How does a protein grip a surface where charges, exposed backbone and greasy side chains lie side by side? Polar groups give up water on binding and need partners in return, while nonpolar groups need a matching shape. That is the problem posed by this site on a YrrS family protein from the Bacillus cereus group.

The target sequence, possibly one domain of the protein: QEKGSQTNPSWKPIGTEQGAKPEMKFKEGTVDWSEMKKAISYAVDVPESQLIFDFIGNNGNNKAYGNVRDKQSNKKYKVNIDWVENQGWKPASVQVVK

The starting binder, a 122-residue nanobody: QVQLQESGGGLVQAGGSLRLSCAASGTDKDIHTMGWYRQAPGKERELVASITYFGSTNYADSVKGRFTISRDNAKNTVYLQMNSLKPEDTAVYYCAVRESFYYSGGKPKYYWGQGTQVTVSS

Co-folded model of the target and the binder:
Amino acid sequence: QEKGSQTNPSWKPIGTEQGAKPEMKFKEGTVDWSEMKKAISYAVDVPESQLIFDFIGNNGNNKAYGNVRDKQSNKKYKVNIDWVENQGWKPASVQVVK
Amino acid sequence: QVQLQESGGGLVQAGGSLRLSCAASGTDKDIHTMGWYRQAPGKERELVASITYFGSTNYADSVKGRFTISRDNAKNTVYLQMNSLKPEDTAVYYCAVRESFYYSGGKPKYYWGQGTQVTVSS
């Protein structure tokens, strides 16, 4: 677990159109991509249009992460997200990075 | 529906201190941003201080260095320590919670407390 990462126990899965498991497609235009962006935006409480998604990648079975920047504050975040069966991606941690 | 319970207002002499508290309850939605606004007679409600779940703060220029916002995430409670109070700080102080942008569709949506009067005499 990364030093300086924070969690919010009230985080909930964001819902899914996929079902029990994600297809884990890391390509823009896919359902996976859309749902991962929603979960990352939710975790940092910044609208998707205000974020730059520098990278979204694989973090193990049914796990993903994103490196994002807030266009207004210039803050950078690393966000881990975990899949919840039939419920979609749930934020797992947020780290403010330099 | 979020319920906000404020306390700590009152009458104090200039130069004195007060500590406001506000506990949020009644929701299973995450509360990311909490804060304090104030409204003096004849003026618009203005931000005093806000704090995110992860501790990032924002202060009005008029209170920087005198007021400190903090929160206890386990209790969903936000605090405002107000030091070096001036008569110009006299206002009704409102606790506020902003709904996560995920639930509000990207539009700011606030829940407000009933307000607590702070009166600073000279």

Every structure and outcome here reflects a computer's prediction of the interface, and none is a laboratory measurement. Numbering runs sequentially along each chain, without an antibody scheme.

The nanobody meets the site with its three binding loops, CDR1, CDR2 and CDR3. Each trial modifies the current lead, meaning the best design so far, and is compared with it. Edited residues belong to the nanobody, and the partners they contact belong to the target.

## Trial 1: Arg98Pro

We begin in CDR3, where proline replaces an arginine that forms a salt bridge with the target's Asp45. Predicted affinity decreases sharply, and no reliable binding pose emerges. Proline removes the positive charge and restricts the backbone, and either could be responsible.

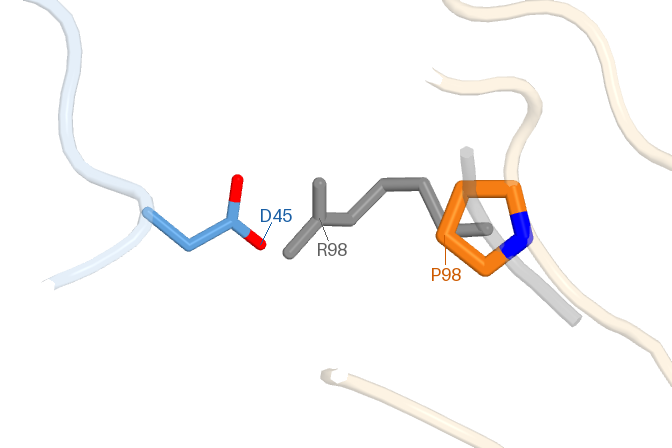
Arg98Pro is laid onto the earlier pose beside Asp45, with the old side chain gray, the new one orange and the target blue. Each close-up shows one of several predicted models, with close polar atoms joined by dashes; the text counts only contacts that most of the models share.

## Trial 2: Phe54Tyr/Arg98Lys

Phe54 in CDR2 rests against the target's Gln6, Trp11 and Val94. It gains a hydroxyl, while lysine replaces the arginine paired with Asp45. The result is a large decrease in predicted affinity, with an uncertain pose. Lysine keeps the charge but may miss arginine's reach and forked geometry, although this trial cannot separate the two edits.

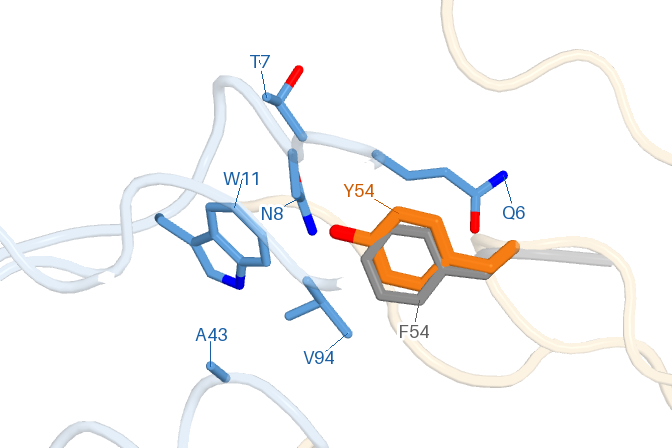
Phe54Tyr is overlaid on the earlier pose near the target's Gln6, Trp11, Ala43 and Val94.

## Trial 3: Lys29Asp

This edit reverses the charge of a CDR1 lysine that has no steady partner. Predicted affinity decreases, and the nanobody is no longer placed with confidence. The contacts don't explain why, though three consecutive aspartates might unsettle the loop.

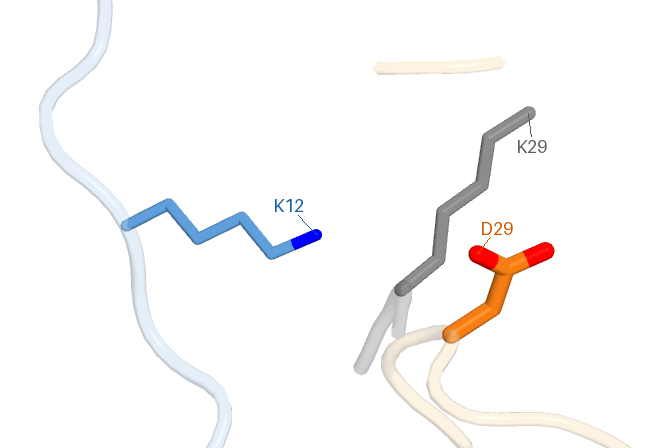
Lys29Asp appears with the target's Lys12.

## Trial 4: Asp28Trp

Next door, tryptophan replaces Asp28, whose backbone hydrogen-bonds to the target's Lys12. We see a decrease in predicted affinity. Trp28 finds no lasting contact, and the nanobody's Asp30 loses its hold on Ser10 and Tyr42. The bulky ring probably shifts this stretch of CDR1.

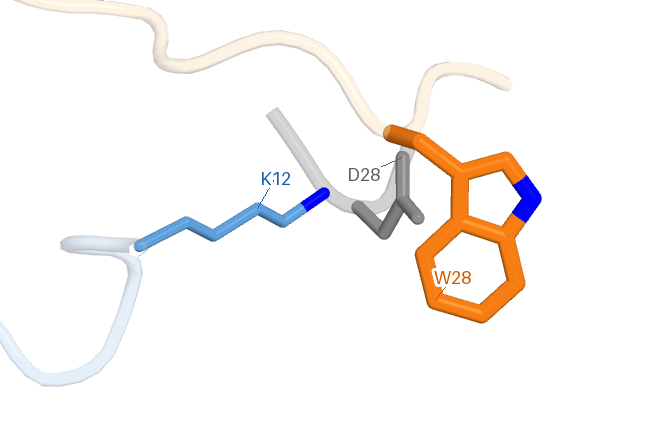
Asp28Trp is shown beside the target's Lys12.

## Trial 5: Tyr53Asn

In CDR2, Tyr53 lies against the target's Asn8, and here it becomes a small amide. Predicted affinity decreases steeply. No dependable pose remains, which suggests that the broad ring supplies packing that asparagine cannot.

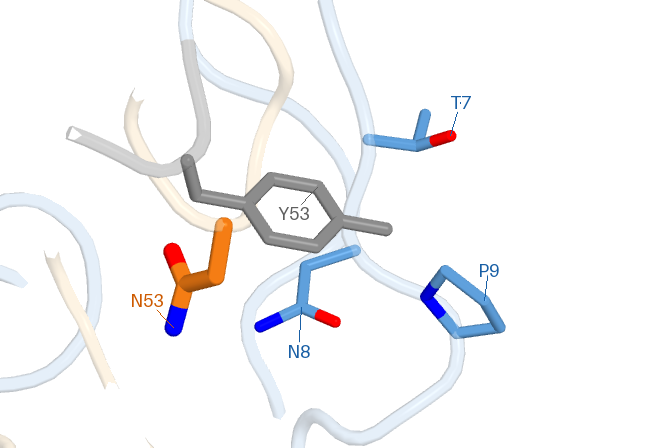
Tyr53Asn appears with the target's Thr7, Asn8 and Pro9.

## Trial 6: Ser56Ala

Ser56, also in CDR2, hydrogen-bonds to the target's Lys75, and alanine removes its hydroxyl. Predicted affinity decreases, so the starting design is still the current lead. The pose is uncertain, plausibly because alanine gives up a bond and offers little in exchange.

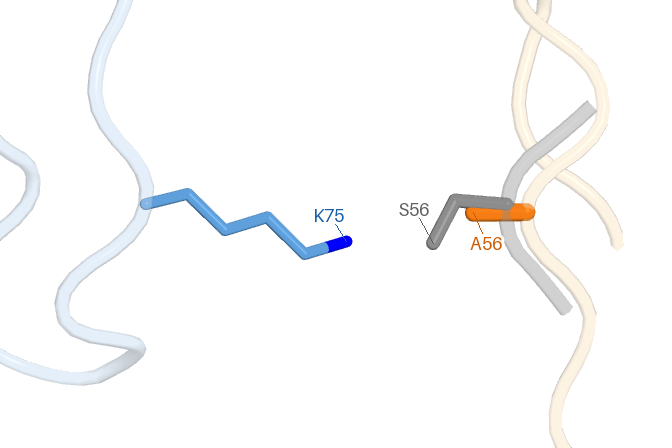
Ser56Ala is shown near the target's Lys75.

## Trial 7: Phe54Tyr/Ser56Ile

Now tyrosine replaces the phenylalanine touching Gln6, Trp11 and Val94, and isoleucine replaces the serine bonded to Lys75. Predicted affinity increases, and both edits enter the current lead.

Tyr54 keeps Gln6 and Val94, trades Trp11 for Val96, and hydrogen-bonds to the backbone of Ala43. Ile56 nestles against Lys75, Tyr77 and Val96, while the nanobody's Tyr53 gains a hydrogen bond to the backbone of Thr7. Together the edits seem to cover the nonpolar surface of the target's strands more fully, but neither can take the credit alone.

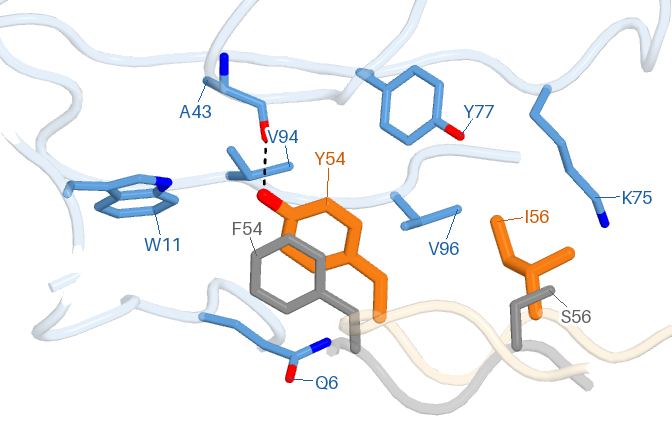
Phe54Tyr/Ser56Ile appears among the target's Gln6, Ala43, Lys75, Tyr77, Val94 and Val96.

## Trial 8: Asp28Leu/Tyr54Leu

In the current lead, Asp28 only grazes Ser10 and Lys12, while Tyr54 touches Gln6, Val94 and Val96 and bonds to Ala43. With leucine at both positions, predicted affinity decreases greatly and the pose is unresolved. Losing the tyrosine's ring and hydroxyl is a likely cost, though the CDR1 edit may contribute.

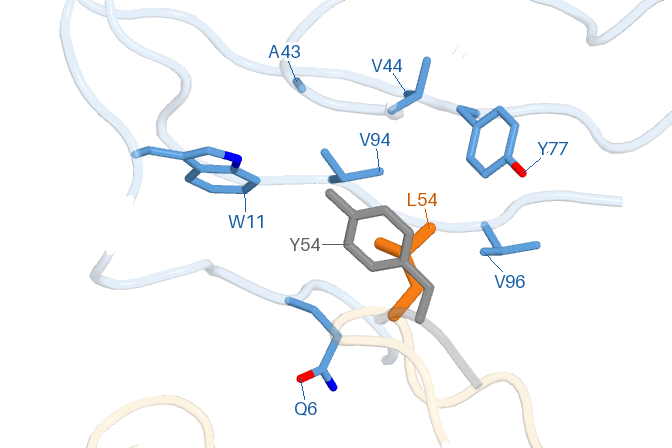
Tyr54Leu is shown with the target's Gln6, Ala43, Val94 and Val96.

## Trial 9: Phe101Leu

Phe101 in CDR3 leans on the target's Asp45 and Pro47, and its backbone hydrogen-bonds to Asp45. Substituting leucine brings a large decrease in predicted affinity. Leu101 keeps those contacts and adds Val46, while the nanobody's Tyr54 loses Val96. That hardly explains so large a change, but a flat ring may fit better than a branched chain.

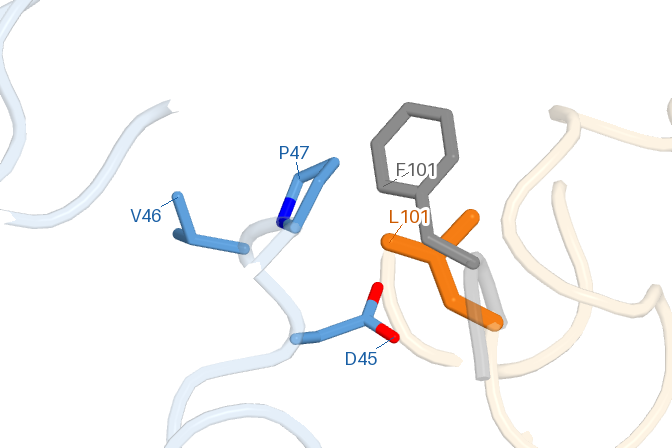
Phe101Leu appears beside the target's Asp45, Val46 and Pro47.

## Trial 10: Ser100Lys

Ser100 in CDR3 also hydrogen-bonds to Asp45, and lysine puts a positive charge near that acid. Predicted affinity decreases sharply, leaving no trustworthy pose. Opposite charges help only when the geometry allows, and lysine is probably too long for the place serine occupies.

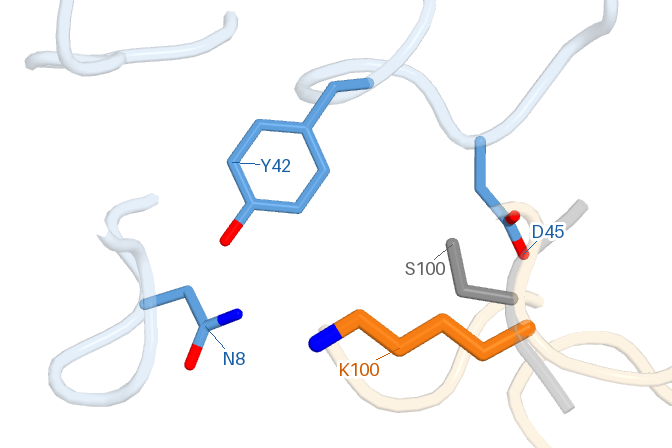
Ser100Lys is shown with the target's Asn8, Tyr42 and Asp45.

## Trial 11: Tyr54Trp

Here a larger aromatic replaces the tyrosine that contacts Gln6, Val94, Val96 and the backbone of Ala43. Predicted affinity decreases. Trp54 touches Gln6, Thr7, Trp11 and Val94, and its backbone bonds to Gln6. Apparently these gains don't repay the lost Ala43 hydrogen bond and Val96 packing.

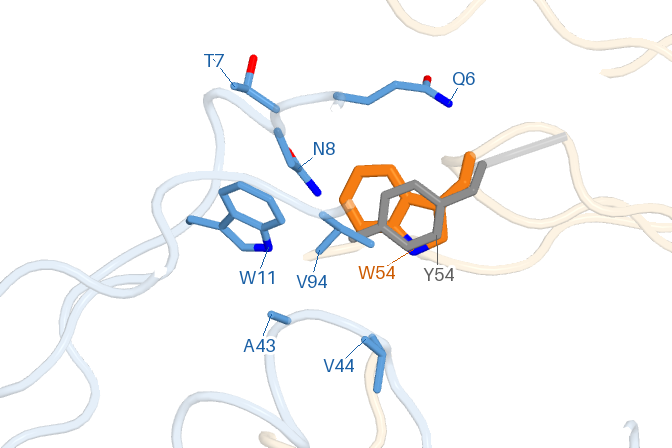
Tyr54Trp appears among the target's Gln6, Thr7, Trp11, Ala43 and Val94.

## Trial 12: Tyr102Phe

Tyr102 in CDR3 sits against Ile14, Lys38 and Tyr42 and hydrogen-bonds to the backbone of Ile14. When its hydroxyl is removed, predicted affinity increases, and the edit is carried forward. Phe102 retains all that packing without the bond. Perhaps the hydroxyl costs more to pull out of water than its hydrogen bond returns.

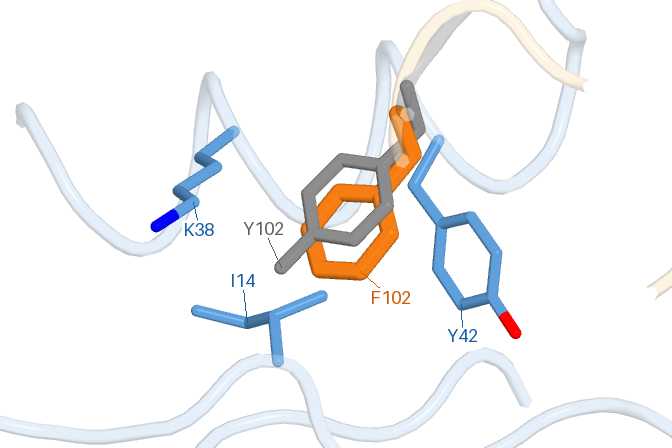
Tyr102Phe is shown with the target's Ile14, Lys38 and Tyr42.

## Trial 13: Tyr53Ser

We return to Tyr53, which now touches Asn8 and bonds to the backbone of Thr7, and shrink it to serine. A steep decrease in predicted affinity follows, with no settled pose. Like asparagine, serine lacks the ring, and its hydroxyl presumably cannot reach as far.

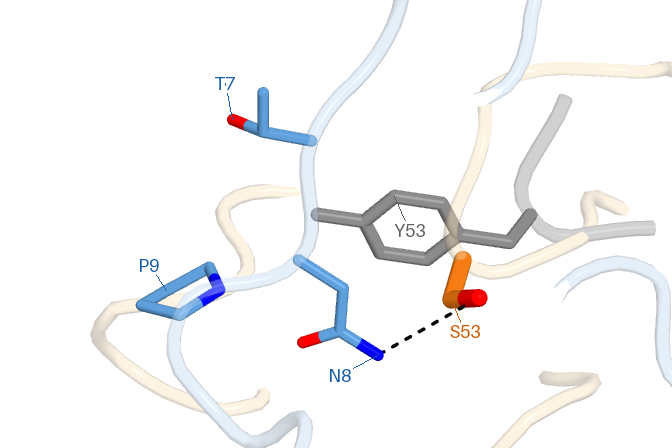
Tyr53Ser appears beside the target's Thr7, Asn8 and Pro9.

## Trial 14: Arg98Trp

Tryptophan takes the place of the arginine that bridges to Asp45. Predicted affinity decreases heavily, and the placement becomes unreliable. A neutral ring cannot form a salt bridge, and the variants at this position together suggest that both arginine's charge and its shape matter.

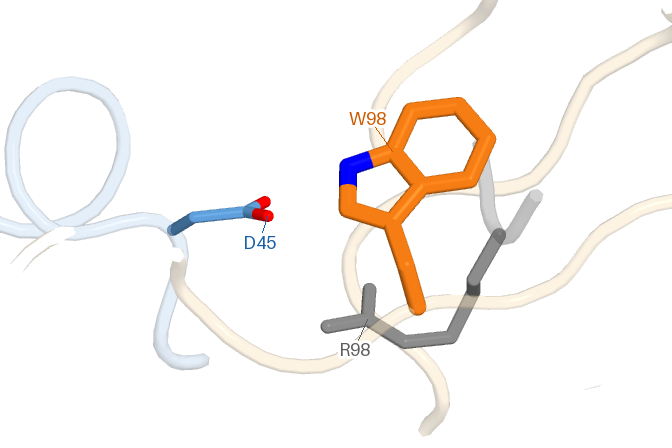
Arg98Trp is shown near the target's Asp45.

## Trial 15: Asp30Phe

Asp30 in CDR1 touches Ser10 and Tyr42 and hydrogen-bonds to the latter. With phenylalanine there, predicted affinity increases, giving us a new current lead.

Phe30 fits against Asn8, Trp11, Tyr42 and Ala43. Elsewhere in the nanobody, His32 gains a hydrogen bond to the backbone of Val44, and Ile56 loses touch with Val96. This largely aromatic patch probably rewards being covered by a ring more than being bonded by a carboxylate.

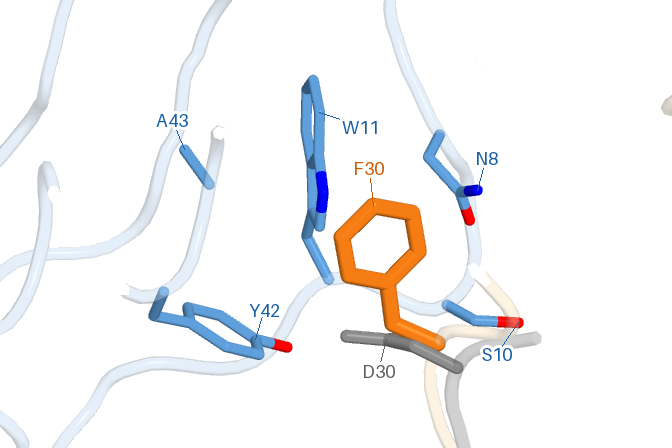
Asp30Phe appears among the target's Asn8, Ser10, Trp11, Tyr42 and Ala43.

## Trial 16: Tyr103Trp

Tyr103 in CDR3 merely brushes the target's Lys12 and Tyr42. Enlarging it to tryptophan decreases predicted affinity substantially. Trp103 presses against Tyr42 and hydrogen-bonds to it, and the nanobody's Tyr54 picks up Trp11. However, its Asp28 loses the backbone bond to Lys12, and its Phe30 loses Ala43. The added bulk seems to dislodge CDR1.

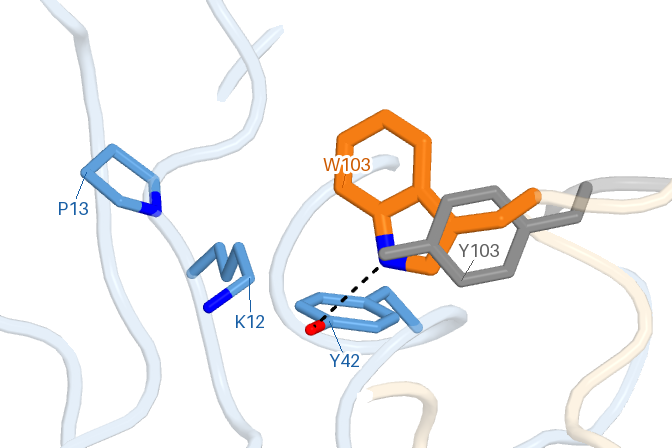
Tyr103Trp is shown with the target's Lys12, Pro13 and Tyr42.

## Trial 17: Phe30Tyr/Phe102Val

Both of these rings touch the target's Tyr42. Phe30 also meets Asn8, Trp11 and Ala43, and Phe102 meets Ile14 and Lys38. Changing them to tyrosine and valine produces a large decrease in predicted affinity.

Tyr30 adds Ser10 and a bond to the Ala43 backbone, but Val102 reaches only Tyr42. The nanobody's Asp28 and His32 lose hydrogen bonds to Lys12 and Asp45 respectively, while its Phe101 gains Val46. Reduced packing at position 102 is a plausible cause, though neither edit is tested alone.

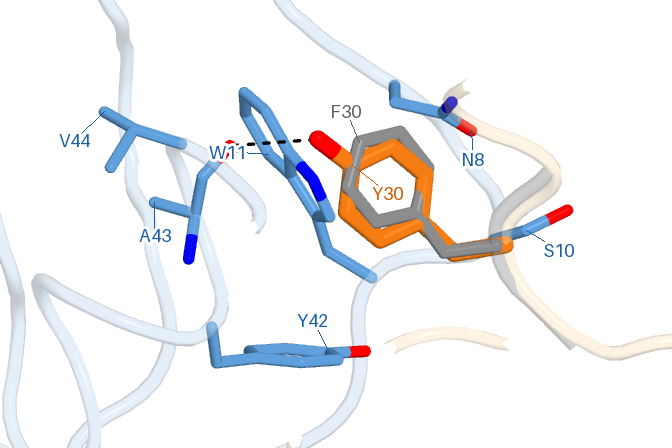
Phe30Tyr appears with the target's Asn8, Ser10, Trp11, Tyr42 and Ala43.

## Trial 18: Asp28Leu/His32Lys

In CDR1, Asp28 now holds Lys12 through a salt bridge and a backbone hydrogen bond, and His32 bonds to Asp45 and the backbone of Val44. With leucine and lysine in their places, predicted affinity decreases sharply and no convincing pose appears. Leucine cannot pair with a charge, and lysine may not reproduce histidine's bonding geometry, so either could be at fault.

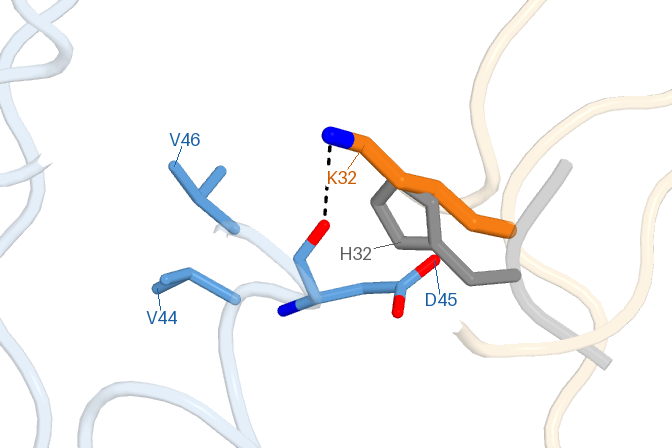
His32Lys is shown beside the target's Val44, Asp45 and Val46.

## Trial 19: Tyr53Leu/Ile56Trp

Leucine replaces the tyrosine lying on Thr7 and Asn8, and tryptophan replaces the isoleucine on Lys75 and Tyr77. Predicted affinity decreases by a wide margin. Leu53 keeps only Asn8, losing the Thr7 hydrogen bond, and Trp56 exchanges Tyr77 for Val96. This fits a preference for tyrosine at position 53, although the tryptophan may share the blame.

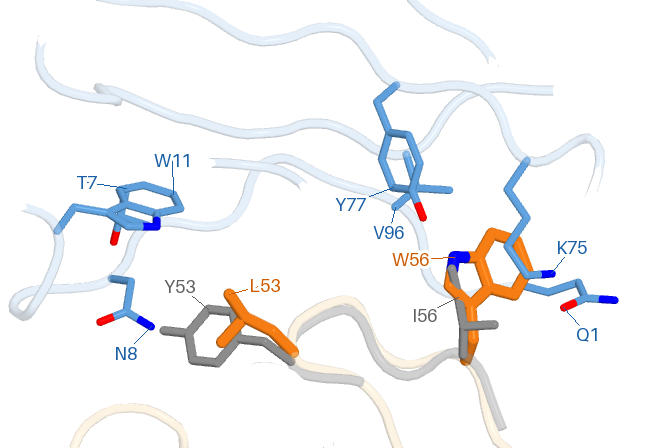
Tyr53Leu/Ile56Trp appears with the target's Thr7, Asn8, Lys75, Tyr77 and Val96.

## What this target asks of a binder

The best design carries Asp30Phe/Phe54Tyr/Ser56Ile/Tyr102Phe. Its interface is modelled with confidence, and its predicted affinity is far above that of the start.

Its sequence: QVQLQESGGGLVQAGGSLRLSCAASGTDKFIHTMGWYRQAPGKERELVASITYYGITNYADSVKGRFTISRDNAKNTVYLQMNSLKPEDTAVYYCAVRESFFYSGGKPKYYWGQGTQVTVSS

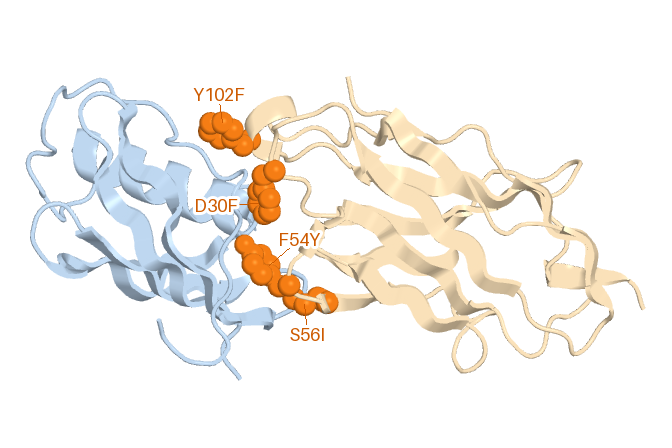
The final complex shows the target in pale blue and the nanobody in pale orange, with side chains that differ from the start as orange spheres.

The predictions favor nonpolar rings around the target's Tyr42, with the binder's Phe30 extending to Trp11 and its Phe102 to Ile14 and Lys38. Over the target's strands they favor the binder's Tyr54 and Ile56 as a pair, with its Tyr53 alongside on the Thr7 and Asn8 loop. Both tyrosines hydrogen-bond to target backbone, yet position 102 does better without such a bond, so each hydroxyl must be judged in its own setting.

Around the target's Asp45, the preference is for precise polar partners, namely the binder's Arg98, Ser100 and probably His32, with its Phe101 ring against Pro47. Keeping the binder's Asp28 opposite Lys12 is also favored.

The predictions argue against removing the rings at binder positions 53, 54, 101 and 102, placing tryptophan at 28, 54, 98 or 103, reversing the charge at 29, or choosing lysine simply because Asp45 is nearby. They favor a binder that covers the nonpolar patches snugly and leaves the polar network around that aspartate intact.